# A minibinder against a PTS EIIA type-4 domain

The surface this binder covers is a largely helical patch on a PTS EIIA type-4 domain-containing protein from Erysipelotrichales. Exposed aliphatic and aromatic side chains form its middle, with polar and charged groups around them.

Target: MIGILLISHGPLAQGLKETYCFFNDESDLLDVLCLQEKDDPADFHEKLSLKCDELDQGDGILIFCDIPGGSPANQAQILQAQRKHDLHIISGCNLIMVLEAYISRNFMDLDALCKHCIAKGRESIMELQLSNVEEADEDAEF

Starting minibinder, 63 residues: MTPRERLLAEARRHGPVMREHFGGEYERFLAAIRNADPAELEKLRRAFRLYRKRMRIEGRIEQ

Modelled complex:
Amino acid sequence: MIGILLISHGPLAQGLKETYCFFNDESDLLDVLCLQEKDDPADFHEKLSLKCDELDQGDGILIFCDIPGGSPANQAQILQAQRKHDLHIISGCNLIMVLEAYISRNFMDLDALCKHCIAKGRESIMELQLSNVEEADEDAEF
Amino acid sequence: MTPRERLLAEARRHGPVMREHFGGEYERFLAAIRNADPAELEKLRRAFRLYRKRMRIEGRIEQ
């Protein structure tokens, strides 16, 4: 099964995991690592490596991070370049990507899962339209 | 009905919506259900439950 790792500056990754747990109480092979302001990049890299060792069950790992080019993303790319794990890394993570990853890792391989999560995460970002509400079945809100 | 047969029936009942959402990976989902051992089948059932919950919130499937 594909491992899922959420990494971020500060508590964002933890917040995404906790919000994920609002919808689903199972978090098997789903973990987080948050960079604190005091953290040394080498300490973060070591924690990241240990998390990946725990998450890699032979089907690779999908990593979600916040800012492309930020320290968490850079450390993940350094680990990826070591080729110890099959890693795919997605920046700009949102909750929809995390939900899609959990659902779809059960029947997609890592490359397909990565592409799917990007597509669905981007698709979920839209300006909500009032006219669509008037056309919708009001019972469909639940 | 067996748990496998029930999950396949539910997945096929929502086939048009799921095919729109997953594209060709919908067929891989069906194949995974057909070939799953009991532990894998339970994981697929939980994943499908989460999918349905989300789609119901979005108004893409009925109750």

All structures and effects on binding described here are computed, not measured.

The binder's first helix sets F22 against target I103, F107 and H116, while its neighbour H21 hydrogen-bonds to target E100 and K120. The second helix covers target F107 and M108, and the third runs from target N106 past I103 to F23. Each candidate is made from the best design so far, the parent, and compared with it.

## 1. E25I and L50F

Together, E25I and L50F are a large predicted loss for binding. In the parent, E25 on helix 2 lies against target F107 and M108, and L50 on helix 3 nestles among target F23, N24, L99, Y102 and I103. The candidate cannot be placed reliably on the target. A phenyl ring may crowd the leucine's site, but either substitution could be responsible, and neither is kept.

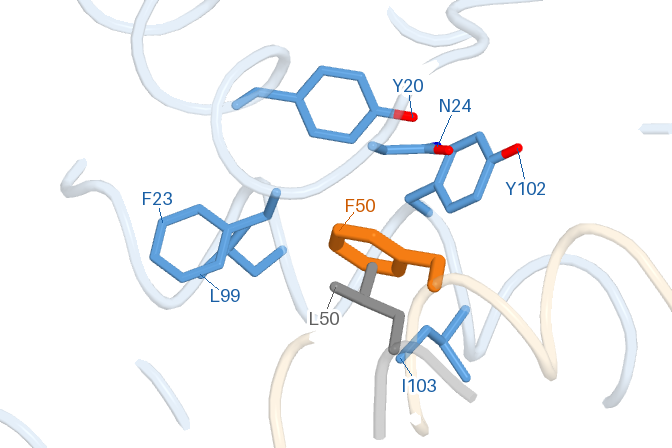
Binder L50F among target F23, N24, L99, Y102 and I103, with the old side chain gray, the new one orange and target residues blue. Only one of the repeated predictions is pictured each time, with dashes for its possible hydrogen bonds; the description keeps to bonds found in a majority of the models.

## 2. E20A

Introduced into the parent, E20A produces no net change in predicted binding. This helix 1 glutamate only grazes target K120, and alanine makes no lasting contact, so there seems little to lose. The parent stays.

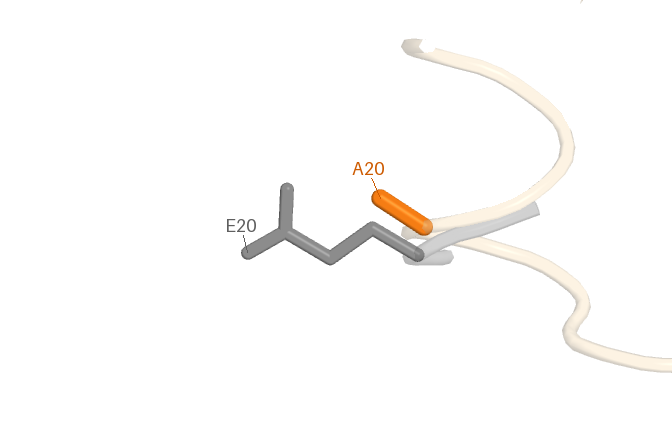
Binder E20A, with no target residue near enough to draw.

## 3. L50V and I57L

When you put L50V and I57L into helix 3, predicted affinity holds. Valine keeps target N24, Y102 and I103 but no longer reaches F23 or L99, while leucine at 57 meets target F23 as isoleucine did. Modest aliphatic exchanges appear tolerable as a pair, though they are not carried forward.

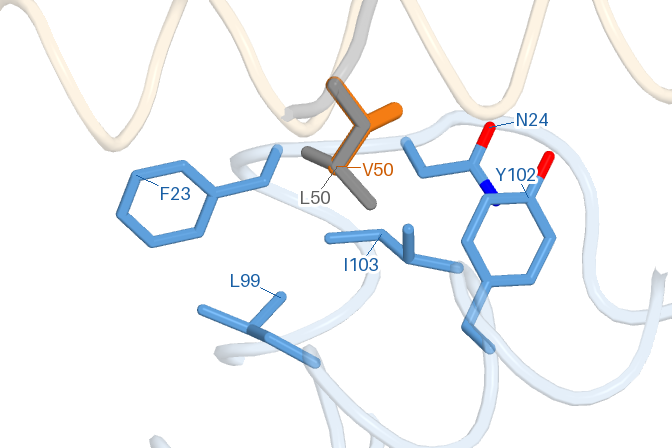
Binder L50V with target F23, N24, L99, Y102 and I103.

## 4. F29R and L44A

F29R with L44A is a heavy loss for modelled binding. Binder F29 rests on target F107 and binder L44 on target N106; with both replaced, no dependable complex emerges. Putting a charge in place of a ring and shortening the leucine probably strips nonpolar cover from this target loop. Both are dropped.

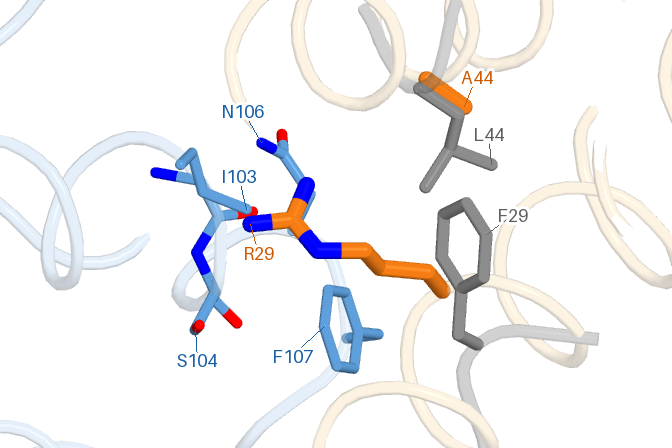
Binder F29R and L44A, laid onto the parent's pose, near target I103, S104, N106 and F107.

## 5. A47L

In the parent, A47L produces a large loss in predicted binding. The alanine's methyl sits directly against target I103, and the leucine candidate finds no convincing position. Helix 3 probably passes too close to the target here to admit a larger side chain.

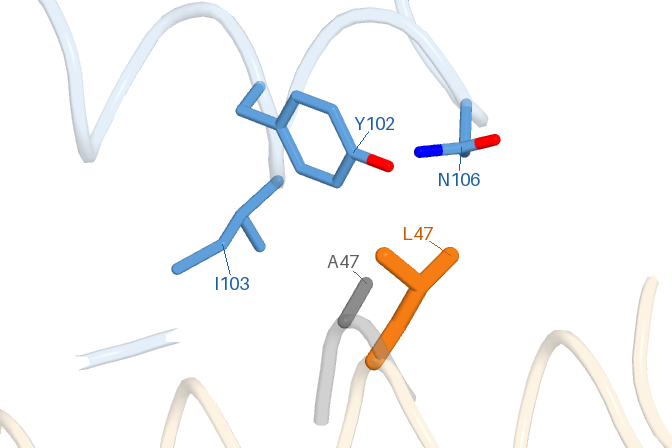
Binder A47L facing target Y102, I103 and N106.

## 6. A47G

When you put A47G into the binder, predicted affinity rises. Glycine only skims target Y102 and I103, but contacts appear elsewhere: binder F22 with target M108, binder K43 with target N106, and binder L44 with target F107. Glycine usually costs a helix some stability, but here removing the methyl may let the surrounding residues settle closer. This candidate becomes the parent.

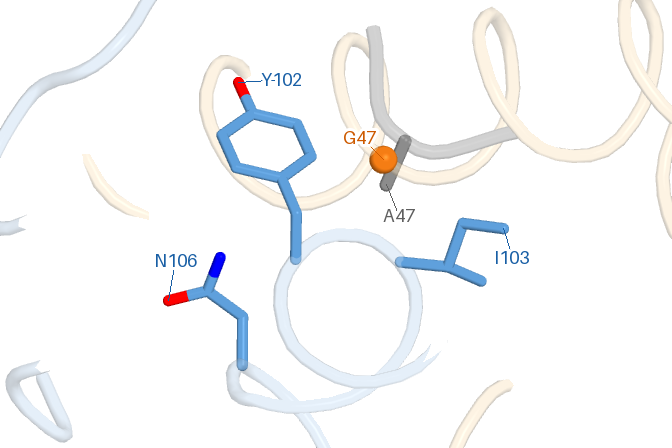
Binder A47G beside target Y102, I103 and N106.

## 7. F22L

F22L is a large predicted loss for binding. The parent's ring spans target I103, F107, M108 and H116, whereas with leucine the binder's placement becomes uncertain. Hydrophobicity alone seems insufficient at a site that suits a broad, flat side chain. F22 stays.

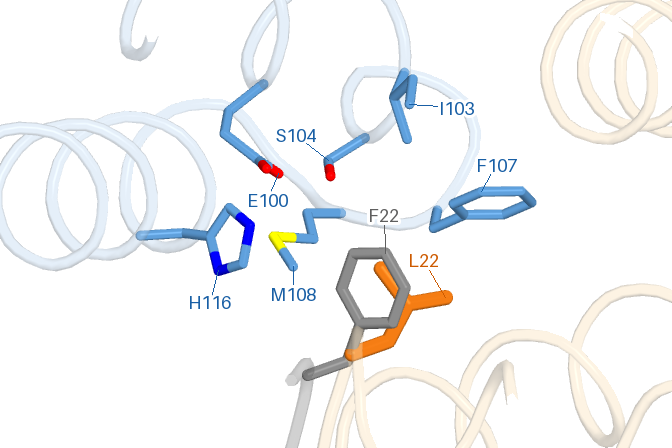
Binder F22L among target I103, F107, M108 and H116.

## 8. E25H and G47A

Introduced together, E25H and G47A produce a loss in computed binding. Histidine reaches target F107 as well as M108, which the glutamate already touched, and alanine again meets target I103. The contacts that binder F22, K43 and L44 gained with glycine disappear. That points to the restored methyl, although the pair does not isolate it. The parent is unchanged.

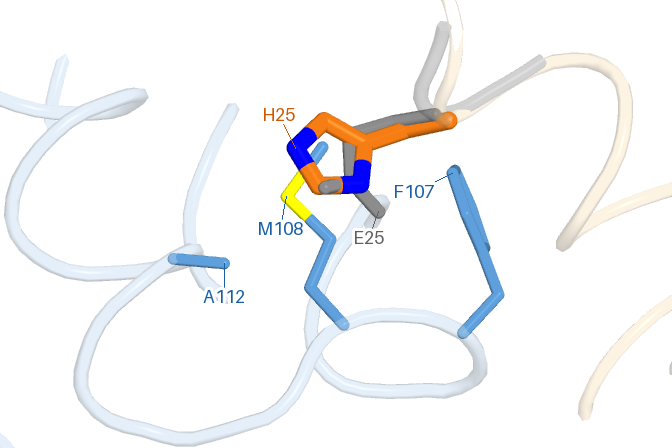
Binder E25H near target F107, M108 and A112.

## 9. R28Q

With R28Q in the binder, predicted affinity holds. The helix 2 arginine brushes target F107 and D109, and glutamine keeps only a light touch on F107. Any attraction to the aspartate appears to count for little. The substitution is not adopted.

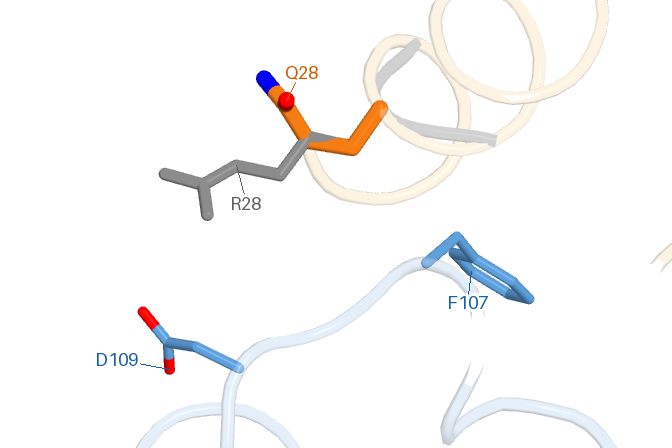
Binder R28Q with target F107 and D109.

## 10. F22M

F22M is a severe loss for modelled binding. The ring's contacts with target I103, F107, M108 and H116 give way to a complex too uncertain to interpret. Flexible methionine fails to replace it just as branched leucine did, strengthening the case for an aromatic shape.

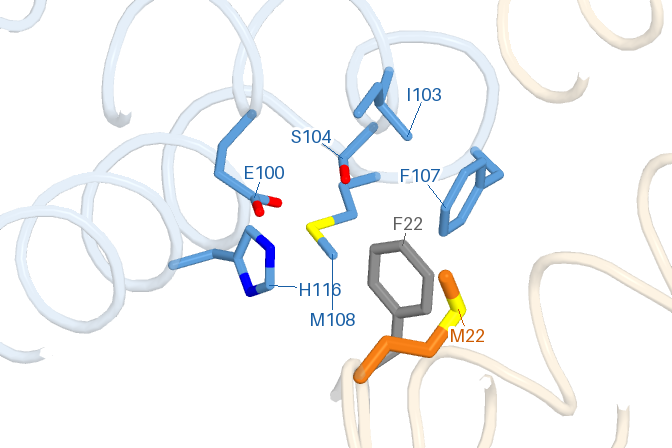
Binder F22M among target I103, F107, M108 and H116.

## 11. E25I and F29V

Made in the parent, E25I and F29V produce a large loss in predicted binding. The original residues cover target M108 and F107 respectively, and the candidate has no trustworthy placement. Both replacements are β-branched, which may destabilize helix 2, and valine also gives up an aromatic contact. These effects cannot be separated, and the pair is discarded.

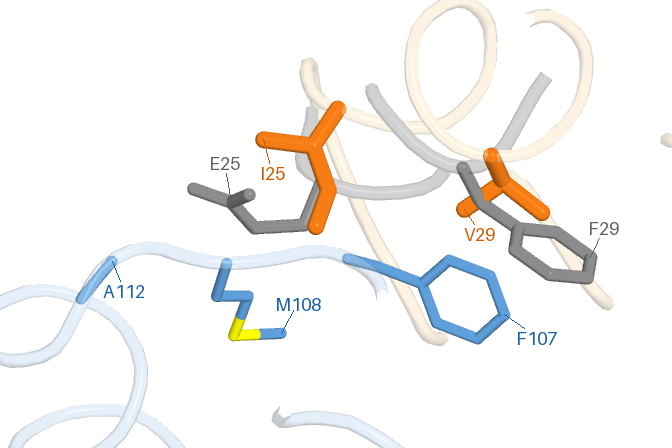
Binder E25I and F29V opposite target F107, M108 and A112.

## 12. K43R and R54Y

When you put K43R and R54Y into helix 3, predicted affinity falls. Arginine at 43 keeps target M1 but loses N106. Binder R54 lay along target I96, L99 and E100, forming a salt bridge with the last; tyrosine retains only I96, although binder H21 now leans on target E100. Contacts thin at both substituted sites, so neither alone can be blamed. The parent stands.

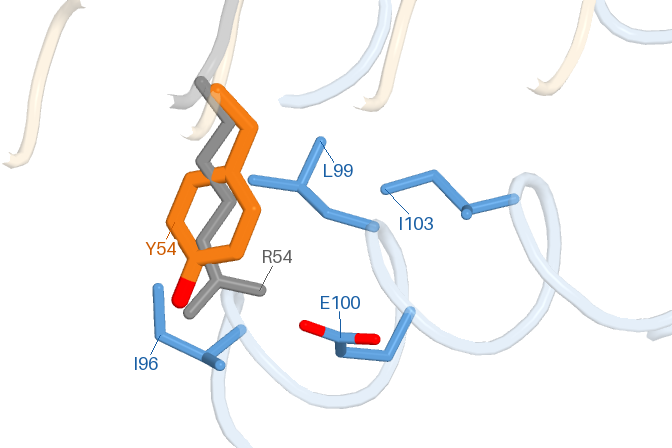
Binder R54Y with target I96, L99, E100 and I103.

## 13. E25H and R54L

E25H with R54L is a predicted gain for binding. Histidine touches target M108 as glutamate did. Leucine gives up the salt bridge to target E100 and makes only glancing contact with target I96, L99, E100 and I103. A compact nonpolar residue may suit this mostly hydrophobic patch by avoiding the cost of partly burying a charge, but the contacts alone do not explain the gain. Both substitutions enter the parent.

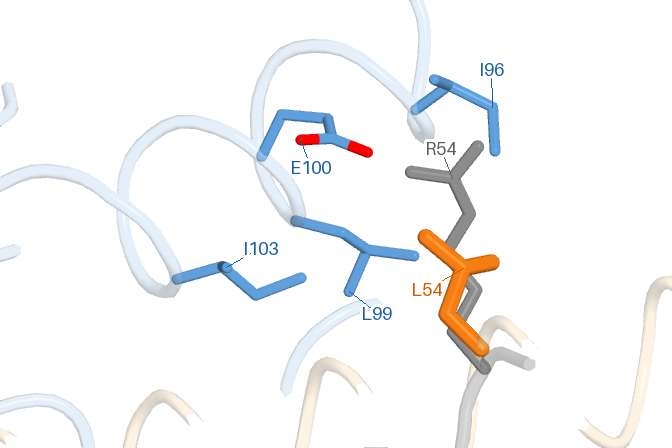
Binder R54L with target I96, L99, E100 and I103.

## 14. F22L and K43Q

Introduced into this parent, F22L and K43Q produce a steep loss in computed binding. Leucine keeps target F107 but loses the ring's contacts with I103 and H116, while glutamine meets target M1 as lysine did. Given how F22L fared alone, it is the likelier cause. Neither is retained.

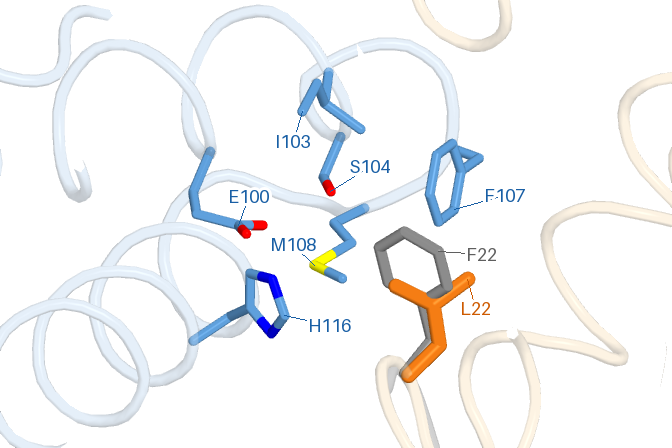
Binder F22L beside target I103, F107, M108 and H116.

## 15. H25E

When you make the reversion H25E, predicted affinity holds. Either side chain rests against target M108. Since histidine appears dispensable, R54L probably supplied the gain in candidate 13. The parent keeps H25.

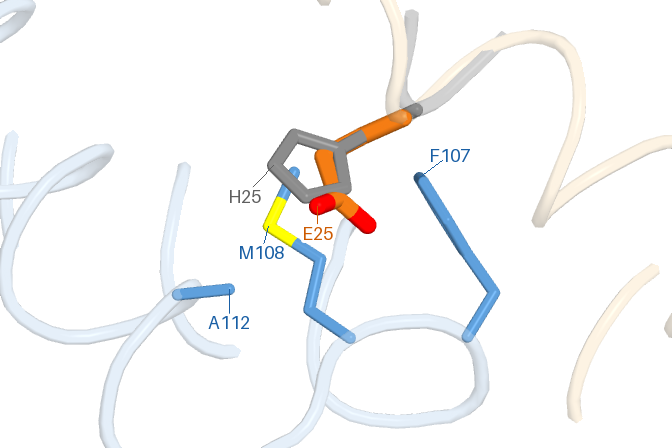
Binder H25E near target F107, M108 and A112.

## 16. E58Q

E58Q is a gain for predicted binding. Both glutamate and glutamine, late in helix 3, just reach target I96, so the contacts offer no explanation. Removing a negative charge might ease repulsion from acidic target residues such as E100. Q58 is carried into the new parent.

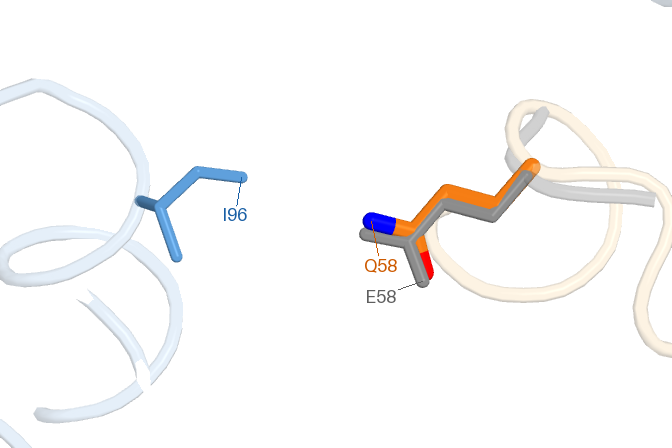
Binder E58Q beside target I96.

## 17. F29Y

In the parent, F29Y produces no net change in modelled binding. Tyrosine lies against target F107 just as phenylalanine does, suggesting that the ring does the work and the hydroxyl is merely accommodated. F29 remains.

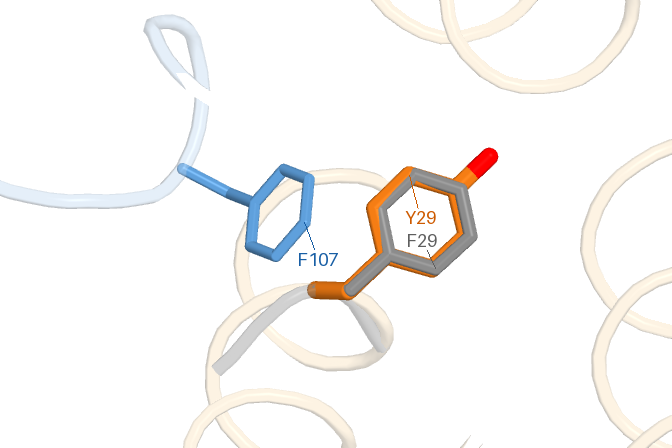
Binder F29Y with target F107.

## 18. L44M

When you put L44M into the binder, predicted affinity falls. Leucine sits firmly against target N106 and F107, which methionine only brushes. Binder K43 also loses target N106, and binder K53 loses target F23, so the branched leucine may help seat helix 3 along its length. L44 is kept.

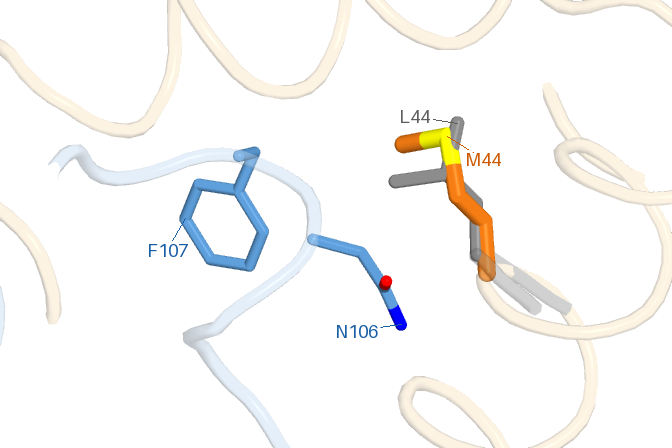
Binder L44M with target N106 and F107.

## The final design and what the target favors

The best design is candidate 16, which carries E25H, A47G, R54L and E58Q. Its interface is modelled with confidence, and its predicted binding is far better than that of the starting design.

Final sequence: MTPRERLLAEARRHGPVMREHFGGHYERFLAAIRNADPAELEKLRRGFRLYRKLMRIQGRIEQ

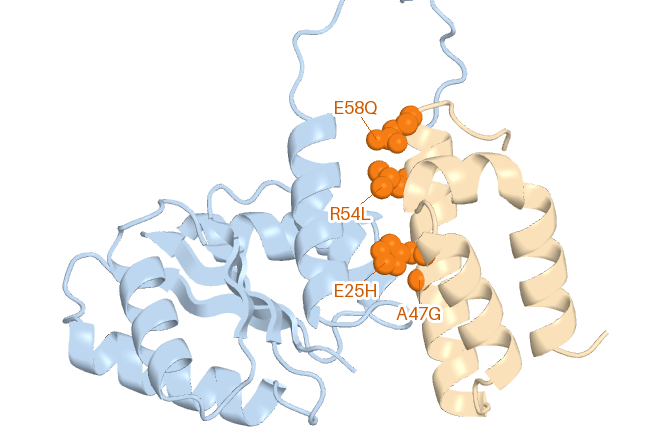
The whole final complex, with the target pale blue, the binder pale orange and the side chains that differ from the start as orange spheres.

The predictions favor a close nonpolar fit around target I103 and F107. Binder position 22 wants phenylalanine, with leucine and methionine both poor replacements. Position 47 does best with glycine and should be kept free of bulk, and position 44 prefers leucine to methionine. Position 29 accepts phenylalanine or tyrosine, while aliphatic residues at 50 and 57 extend the cover to target F23.

Polar contacts border this core in the final model: binder H21 hydrogen-bonds to target E100 and K120, and binder R46 and R49 form salt bridges with target D25, though none of these positions was varied. Near target I96, the predictions favor neutral glutamine at 58 and, by inference, leucine at 54, even at the price of a salt bridge. Binder positions 20 and 28 tolerate the substitutions tried, and 25 takes glutamate or histidine. The pairs that put isoleucine at 25 or remove the ring at 29 are best avoided, as is K43R with R54Y, although the individual costs within them remain unresolved.